# Mutating a minibinder against a Clp ATPase C-terminal domain-containing protein

The target is a Clp ATPase C-terminal domain-containing protein.

Target sequence: MTLKLERIRQRFLHNHRAGLTFSPAVVEAIAARSTDSDSGARSIDHILAGTLMPELAAYVLDRMAANDPVEHLDVDLGTGGNFIYRSPSADESALAV

Starting binder sequence: MSKSKKLKKRLEMIKIIAIYFLAAIVILHGGDDDDLSEILDEVDKVVPKFETAENEKDIKKFVKKAKKLIIKAVNKIAKK

Modelled complex:
Amino acid sequence: MTLKLERIRQRFLHNHRAGLTFSPAVVEAIAARSTDSDSGARSIDHILAGTLMPELAAYVLDRMAANDPVEHLDVDLGTGGNFIYRSPSADESALAV
Amino acid sequence: MSKSKKLKKRLEMIKIIAIYFLAAIVILHGGDDDDLSEILDEVDKVVPKFETAENEKDIKKFVKKAKKLIIKAVNKIAKK
Repeated sequence: MTLKLERIRQRFLHNHRAGLTFSPAVVEAIAARSTDSDSGARSIDHILAGTLMPELAAYVLDRMAANDPVEHLDVDLGTGGNFIYRSPSADESALAV
Repeated sequence: MSKSKKLKKRLEMIKIIAIYFLAAIVILHGGDDDDLSEILDEVDKVVPKFETAENEKDIKKFVKKAKKLIIKAVNKIAKK
């Protein structure tokens, strides 16, 4: 499971020139959802492609539409089990040391 | 100077990113070359409409369509 997230992280860096971080809570939530399915290992791929990847895409595309491209994107888990996406603007990135 | 050229560069980058996410979604679901080709064909239908982006509004329209294509790809592959 973490190998697939690492591949997503590496491709995100390579293709978008941006960092991507998944919290341990996100990793655990994806794993828990995949074990609730009888489909086995493909359940992880379904969660990534059905939920995580579309939400990442929407976030990144919205930032590019606002001419404020993502430099770093942190993915965390909300209290409701939803994914939370945080990325500082270019100005906020300059302030974060 | 060339505000139009800056918009075209942004559109090209948005297109590359959209194609990346669509391809990643197909691969993660175990889709084959036919599934990928079908999704890329839908991108090719949308991209020419925005090759002459003139303002920020055109960029936002393209992003909106790209997001719809991503949702279509998710739904199509989830049926498998």

All structures and all effects of mutation described here are computed predictions, not measurements.

## A to E at position 24

Binder residue A24, in helix 1, only grazes the target's M53. There is reason to expect that glutamate here makes binding stronger.

E24 rests against target M53 and R11 and forms a salt bridge with the arginine. The longer side chain probably helps by bringing a negative charge within reach of a positive one. This mutant becomes the reference, the design on which further mutations are made.

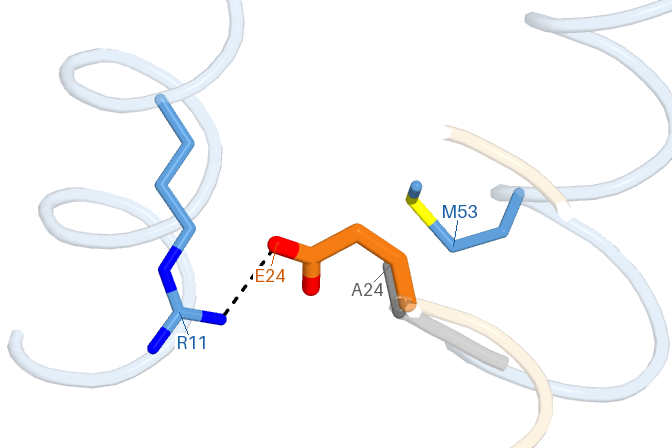
A to E at position 24, with the old side chain gray, the new one orange, and target R11 and M53 blue. Throughout, dashed lines are the polar contacts of just the one model drawn; the text goes by what most predictions agree on, which may be fewer bonds.

## I to A at position 17, Y to A at 20, A to N at 78, K to Q at 80

In binder helix 1, I17 contacts target H16 and M64, and Y20 contacts target N15. The binder's A78 and K80 have no stable partners. What these mutations are predicted to do to binding is strengthen it.

The alanines still reach target M64 and N15, N78 brushes target H46, and binder A18 and L28 gain contact with target L61 and M53, respectively. Smaller side chains may let the helix settle closer, although no single mutation can be credited. All four are carried forward.

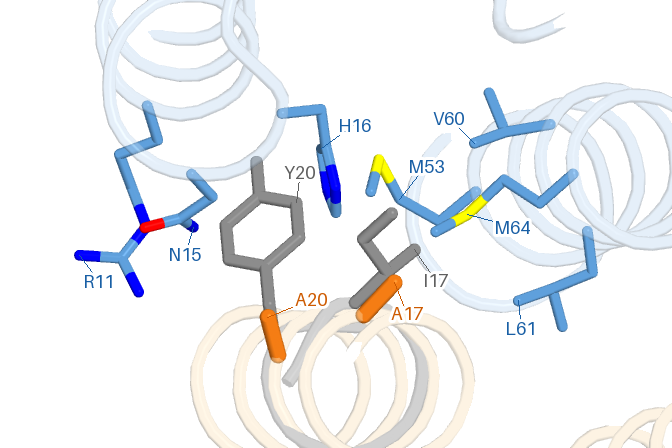
I to A at position 17 and Y to A at 20, near target N15, H16 and M64.

## L to I at position 28, A to M at 66

Binder L28 lies against target L48 and M53, while A66, in helix 3, skims target L61. In this binder, the pair of mutations boosts predicted binding.

I28 keeps the leucine's partners and adds target I8, D45 and A49; M66 remains marginal. The branching of isoleucine may suit this largely nonpolar patch, though its effect is not isolated. Both mutations join the reference.

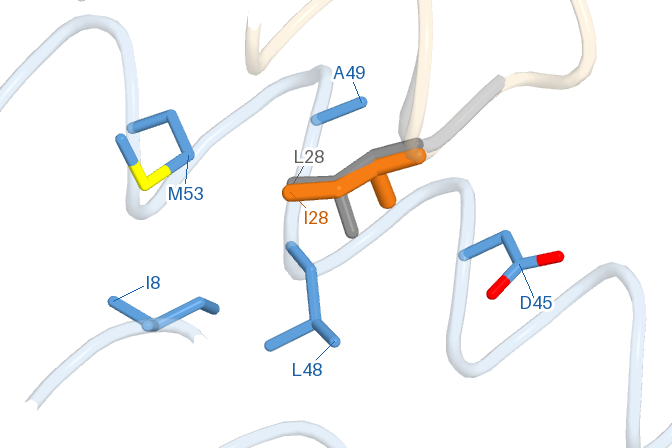
L to I at position 28, among target I8, D45, L48, A49 and M53.

## I to E at position 27, H to G at 29

Late in binder helix 1, I27 has no lasting target contact and H29 just reaches target A49. Our model suggests that these mutations enhance recognition of the target.

E27 forms a salt bridge with target R11, G29 still grazes target A49, and binder I70 gains contact with target A57. The new charge pair is a plausible cause, but glycine may contribute. Both are retained.

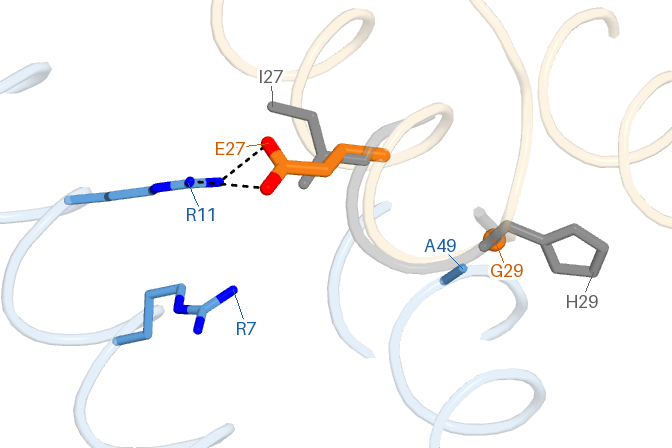
I to E at position 27 and H to G at 29, with target R7, R11 and A49.

## M to W at position 13, A to W at 18, F to Q at 21, I to L at 70

Binder F21 nestles among target F12, H16, M53, L56, A57 and V60. The binder's M13 brushes target M64, A18 meets target L61, and I70 meets target P54 and A57. Relative to the reference, the mutations greatly weaken the predicted association.

Q21 retains only target H16 and A57, L70 holds its partners loosely, and the tryptophans find no new ones. Removing an aromatic ring from a hydrophobic pocket is the likeliest cost, though the other mutations may add to it. The reference stands.

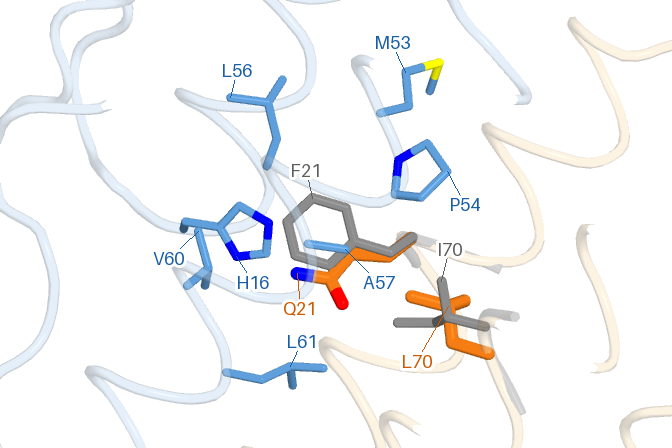
F to Q at position 21 and I to L at 70, with target H16, M53, P54, A57 and V60.

## K to E at position 49, E to S at 51

Binder K49, in helix 2, and E51, in a loop, make no regular contact with the target. There is reason to expect that mutating them makes binding neither stronger nor weaker.

The new residues also stay off the interface, which probably explains the tolerance. Neither is kept.

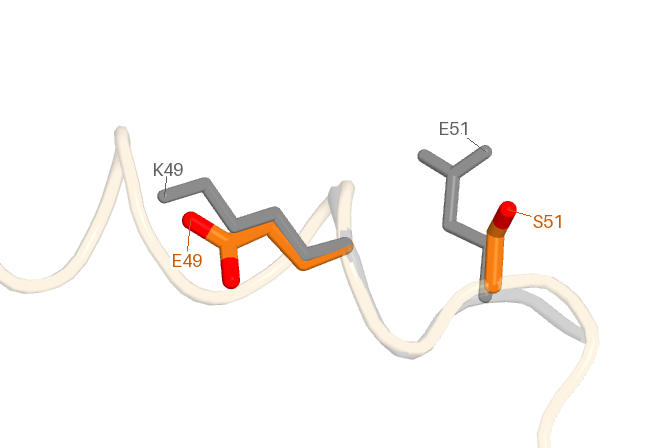
K to E at position 49 and E to S at 51, with no target residue nearby.

## D to S at position 34, P to E at 48

D34 and P48 sit in binder helix 2, away from the interface. What these mutations are expected to do to binding is leave it about as it is.

Neither S34 nor E48 engages the target, and the reference is unchanged.

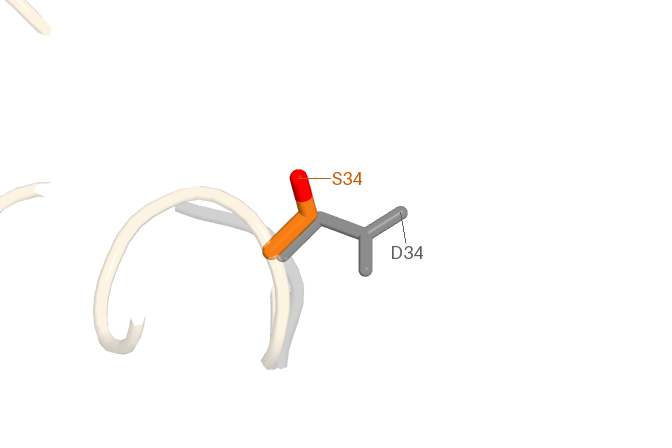
D to S at position 34, with no target residue close enough to draw.

## K to R at position 3, M to K at 13

In binder helix 1, K3 lacks a target partner and M13 lightly touches target M64. In this binder, the mutations do not appreciably alter predicted binding.

R3 finds no partner, and K13 makes the same glancing contact, suggesting that methionine contributes little here. Neither is adopted.

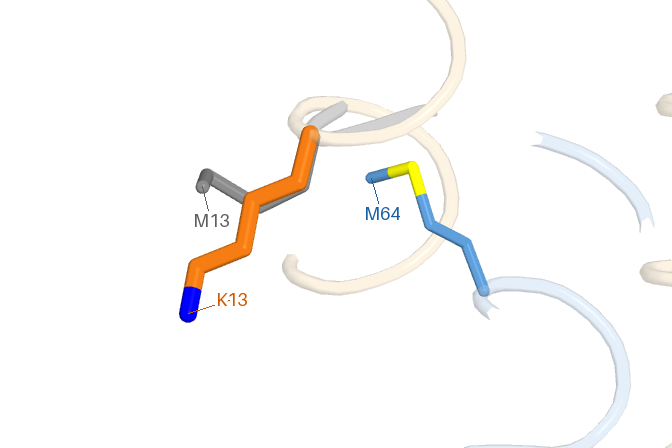
M to K at position 13, beside target M64.

## R to N at position 10, E to K at 24

Binder R10 hydrogen-bonds to the backbone of target A65 and leans on target N67, while E24 contacts target R11 and M53. Our model suggests that these mutations severely hinder recognition of the target.

N10 finds alternative hydrogen bonds, to the target's M64 backbone and N67. K24 puts a positive charge beside target R11, binder E27 loses its salt bridge to that arginine, and binder I70 leaves target A57. Charge repulsion is a likely cause, though the loss of R10 may also matter. The mutant is discarded.

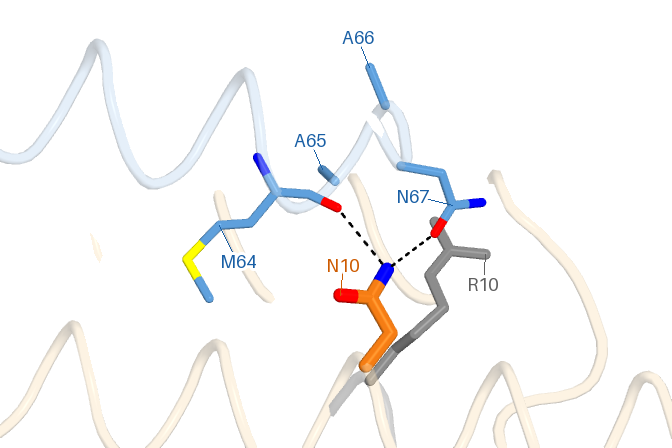
R to N at position 10, with target M64, A65, A66 and N67.

## I to K at position 28

Binder I28 occupies the patch formed by target I8, D45, L48, A49 and M53. Relative to the reference, lysine weakens the modelled association.

K28 keeps only target I8 and L48 and brings its charge close to target R11. This single mutation shows that position 28 matters, probably through both packing and charge. Isoleucine stays.

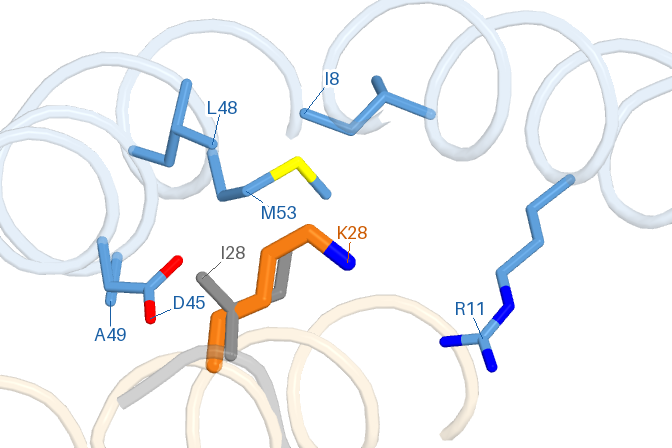
I to K at position 28, with target I8, R11, L48 and M53.

## A to D at position 20, I to T at 25, K to E at 60, V to M at 74

Binder A20 contacts target N15, and I25 contacts target M53 and P54. In helix 3, K60 skims target A65 and V74 covers target G50 and P54. There is reason to expect that the mutations make binding much weaker.

D20 and M74 keep the same partners, E60 loses contact, and T25 only grazes target A49 and M53. Poorer hydrophobic packing at position 25 is one plausible explanation, but the effects cannot be separated. None is carried forward.

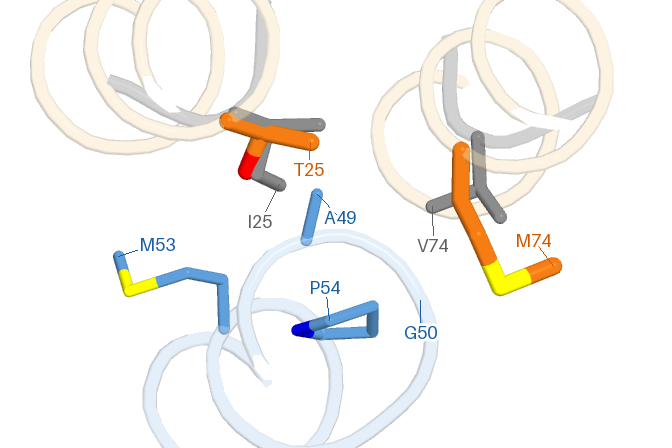
V to M at position 74 and I to T at 25, with target A49, G50, M53 and P54.

## A to D at position 17, I to Y at 28

Binder A17 rests on target M64, and I28 on target I8, D45, L48, A49 and M53. What this pair is predicted to do to binding is weaken it.

D17 hydrogen-bonds to target H16, and binder E24 to target N15 and H16, but Y28 loses target D45 and L48. The new bonds may not repay a poorer fit at 28 or the cost of stripping water from aspartate. The reference is retained.

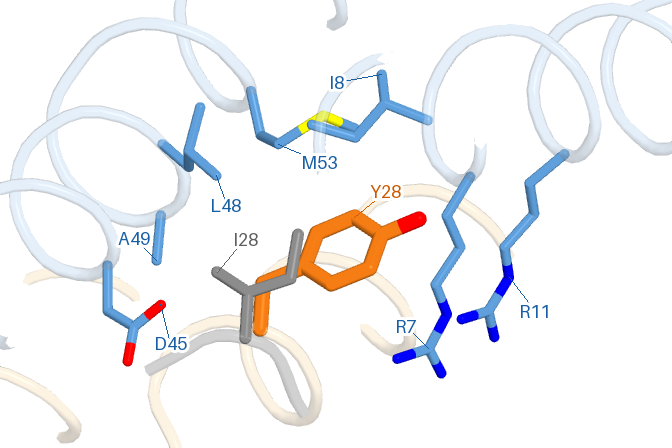
I to Y at position 28, with target I8, D45, L48, A49 and M53.

## K to A at position 45

K45, in binder helix 2, has no persistent target contact. In this binder, alanine here leaves computed binding essentially unaltered.

A45 is equally uninvolved, consistent with helix 2 lying outside the interface. The mutation is not kept.

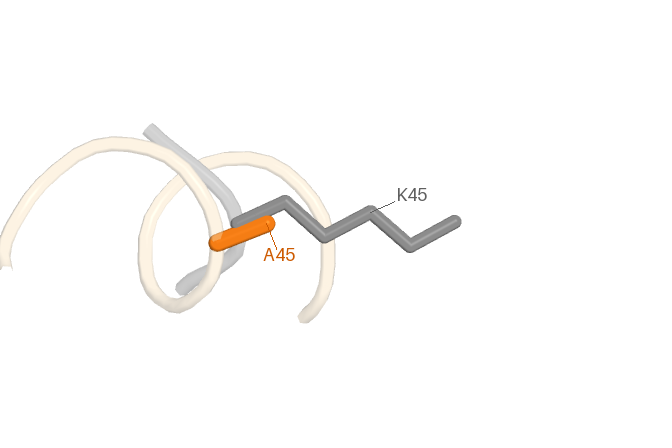
K to A at position 45, with no target residue in range.

## I to V at position 59, K to F at 67

In binder helix 3, I59 contacts target A65, while K67 lies along target A58 and forms a salt bridge with target D62. Our model suggests that these mutations scarcely affect recognition of the target.

V59 and F67 keep target A65 and A58, respectively, but the salt bridge disappears and binder I70 loses target A57. The bridge may be worth little, as exposed charge pairs often are. The reference stays as it is.

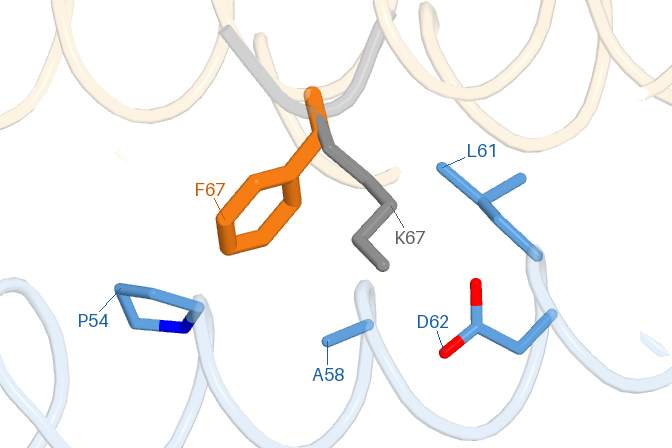
K to F at position 67, with target P54, A58, L61 and D62.

## E to L at position 12

Binder E12 belongs to helix 1 but does not engage the target. Relative to the reference, leucine leaves the predicted association about the same.

L12 finds no target surface to cover, and it is not adopted.

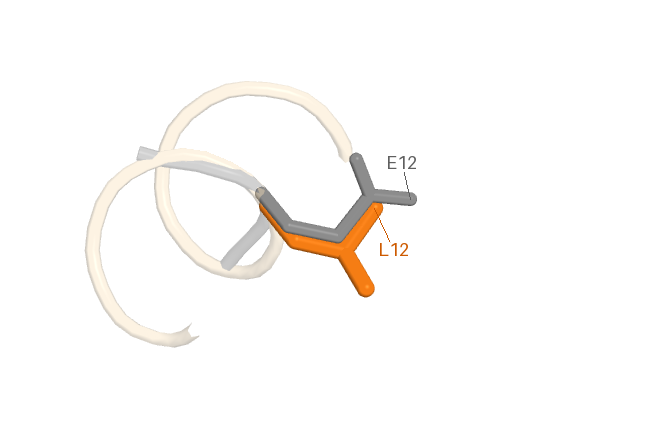
E to L at position 12, with no target residue nearby.

## A to E at position 17, E to Y at 24

Binder A17 touches target M64, and E24 touches target R11 and M53. There is reason to expect that these mutations make binding far weaker.

E17 adds a hydrogen bond to target H16 and Y24 adds contact with target I8, while binder I70 loses target A57. The added contacts may be outweighed by the loss of negative charge near target R11, or by crowding at position 17. Both mutations are dropped.

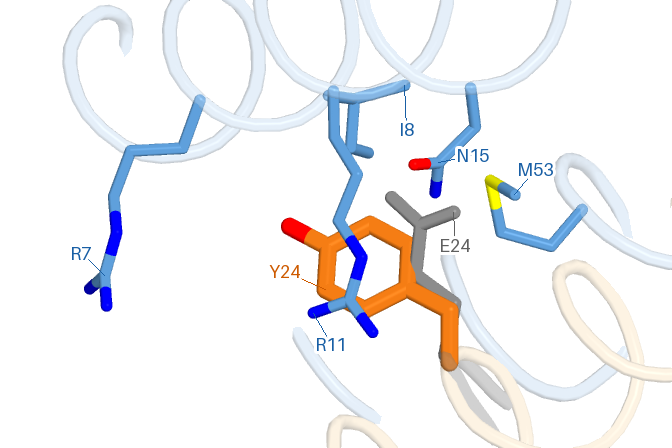
E to Y at position 24, with target I8, R11, N15 and M53.

## E to I at position 24, V to M at 74

Binder E24 lies against target R11 and M53, and V74 against target G50 and P54. In this binder, the two mutations sharply reduce predicted binding.

Both new residues keep those partners, although binder I28 loses target M53. Every mutant that replaces E24 fares much worse, which points to its charge, but each also carries another mutation. The reference stands.

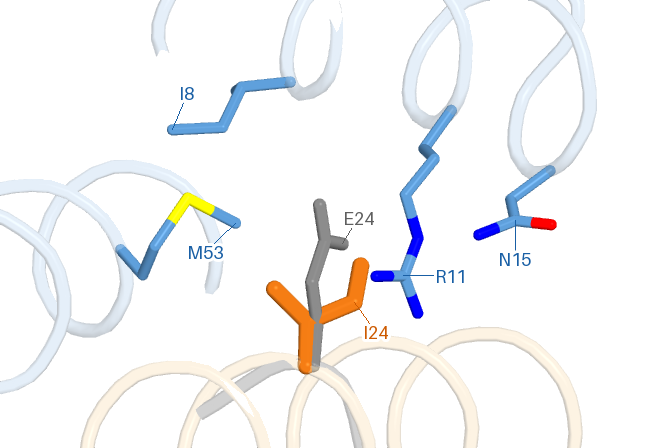
E to I at position 24, with target I8, R11, N15 and M53.

## A to Y at position 18, M to I at 66

Binder A18 sits against target L61, which binder M66 only brushes. Our model suggests that these mutations hinder recognition of the target.

Those contacts persist, and binder R10 gains a hydrogen bond to target N67, but binder I28 and I70 lose target M53 and A57, respectively. A bulky ring at 18 may shift the helices out of place. Neither mutation is kept.

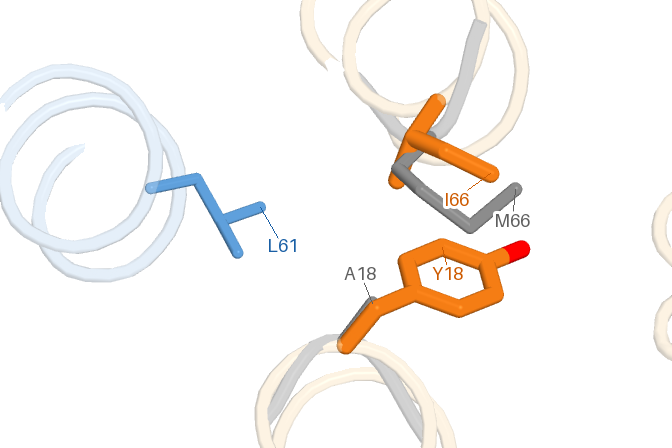
A to Y at position 18 and M to I at 66, beside target L61.

## S to R at position 4

S4, near the start of binder helix 1, has no stable target partner. Relative to the reference, arginine makes little difference to the predicted association.

R4 likewise stays clear of the target and is not carried forward.

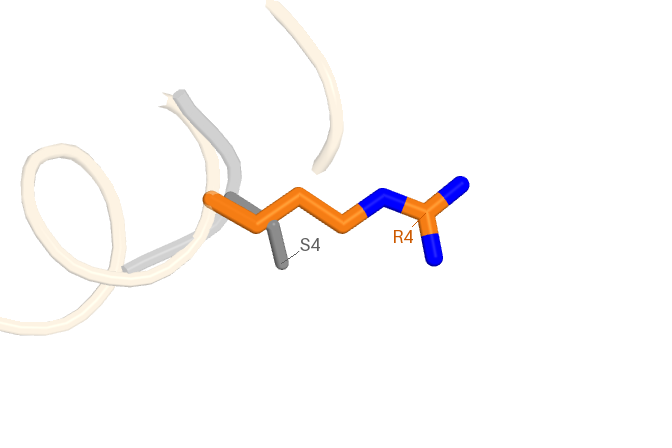
S to R at position 4, with no target residue close enough to draw.

## The resulting design and what the target favors

The best design is the reference established by I to E at position 27 and H to G at 29. It is predicted to bind far better than the starting binder, and its interface is modelled with confidence.

Final binder sequence: MSKSKKLKKRLEMIKIAAIAFLAEIVEIGGGDDDDLSEILDEVDKVVPKFETAENEKDIKKFVKKMKKLIIKAVNKINKQ

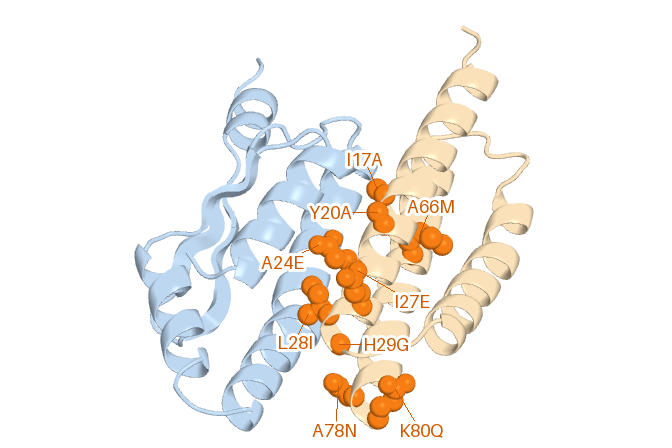
The whole final complex, with the target pale blue, the binder pale orange, and side chains that differ from the start as orange spheres.

The predictions favor a hydrophobic center on binder helix 1: aromatic F21 in the pocket around target M53, L56 and V60, with isoleucines at 25 and 28. Beside it, they favor glutamates at 24 and 27 facing target R11, with E27 holding the salt bridge in the final model, and small side chains at 17, 18 and 20. Binder R10 and I14 cover the region from target M64 to N67. Helix 3 adds nonpolar contacts through I59, V63, I70 and V74, and a hydrogen bond from N78 to target H46.

The predictions disfavor positive charge near target R11, polar residues at binder positions 21 and 25, acids at 17, and large rings at 18 or 28, although most of these lessons rest on combined mutations. The positions tried in helix 2 and near the binder's N terminus tolerate change but offer no predicted gain.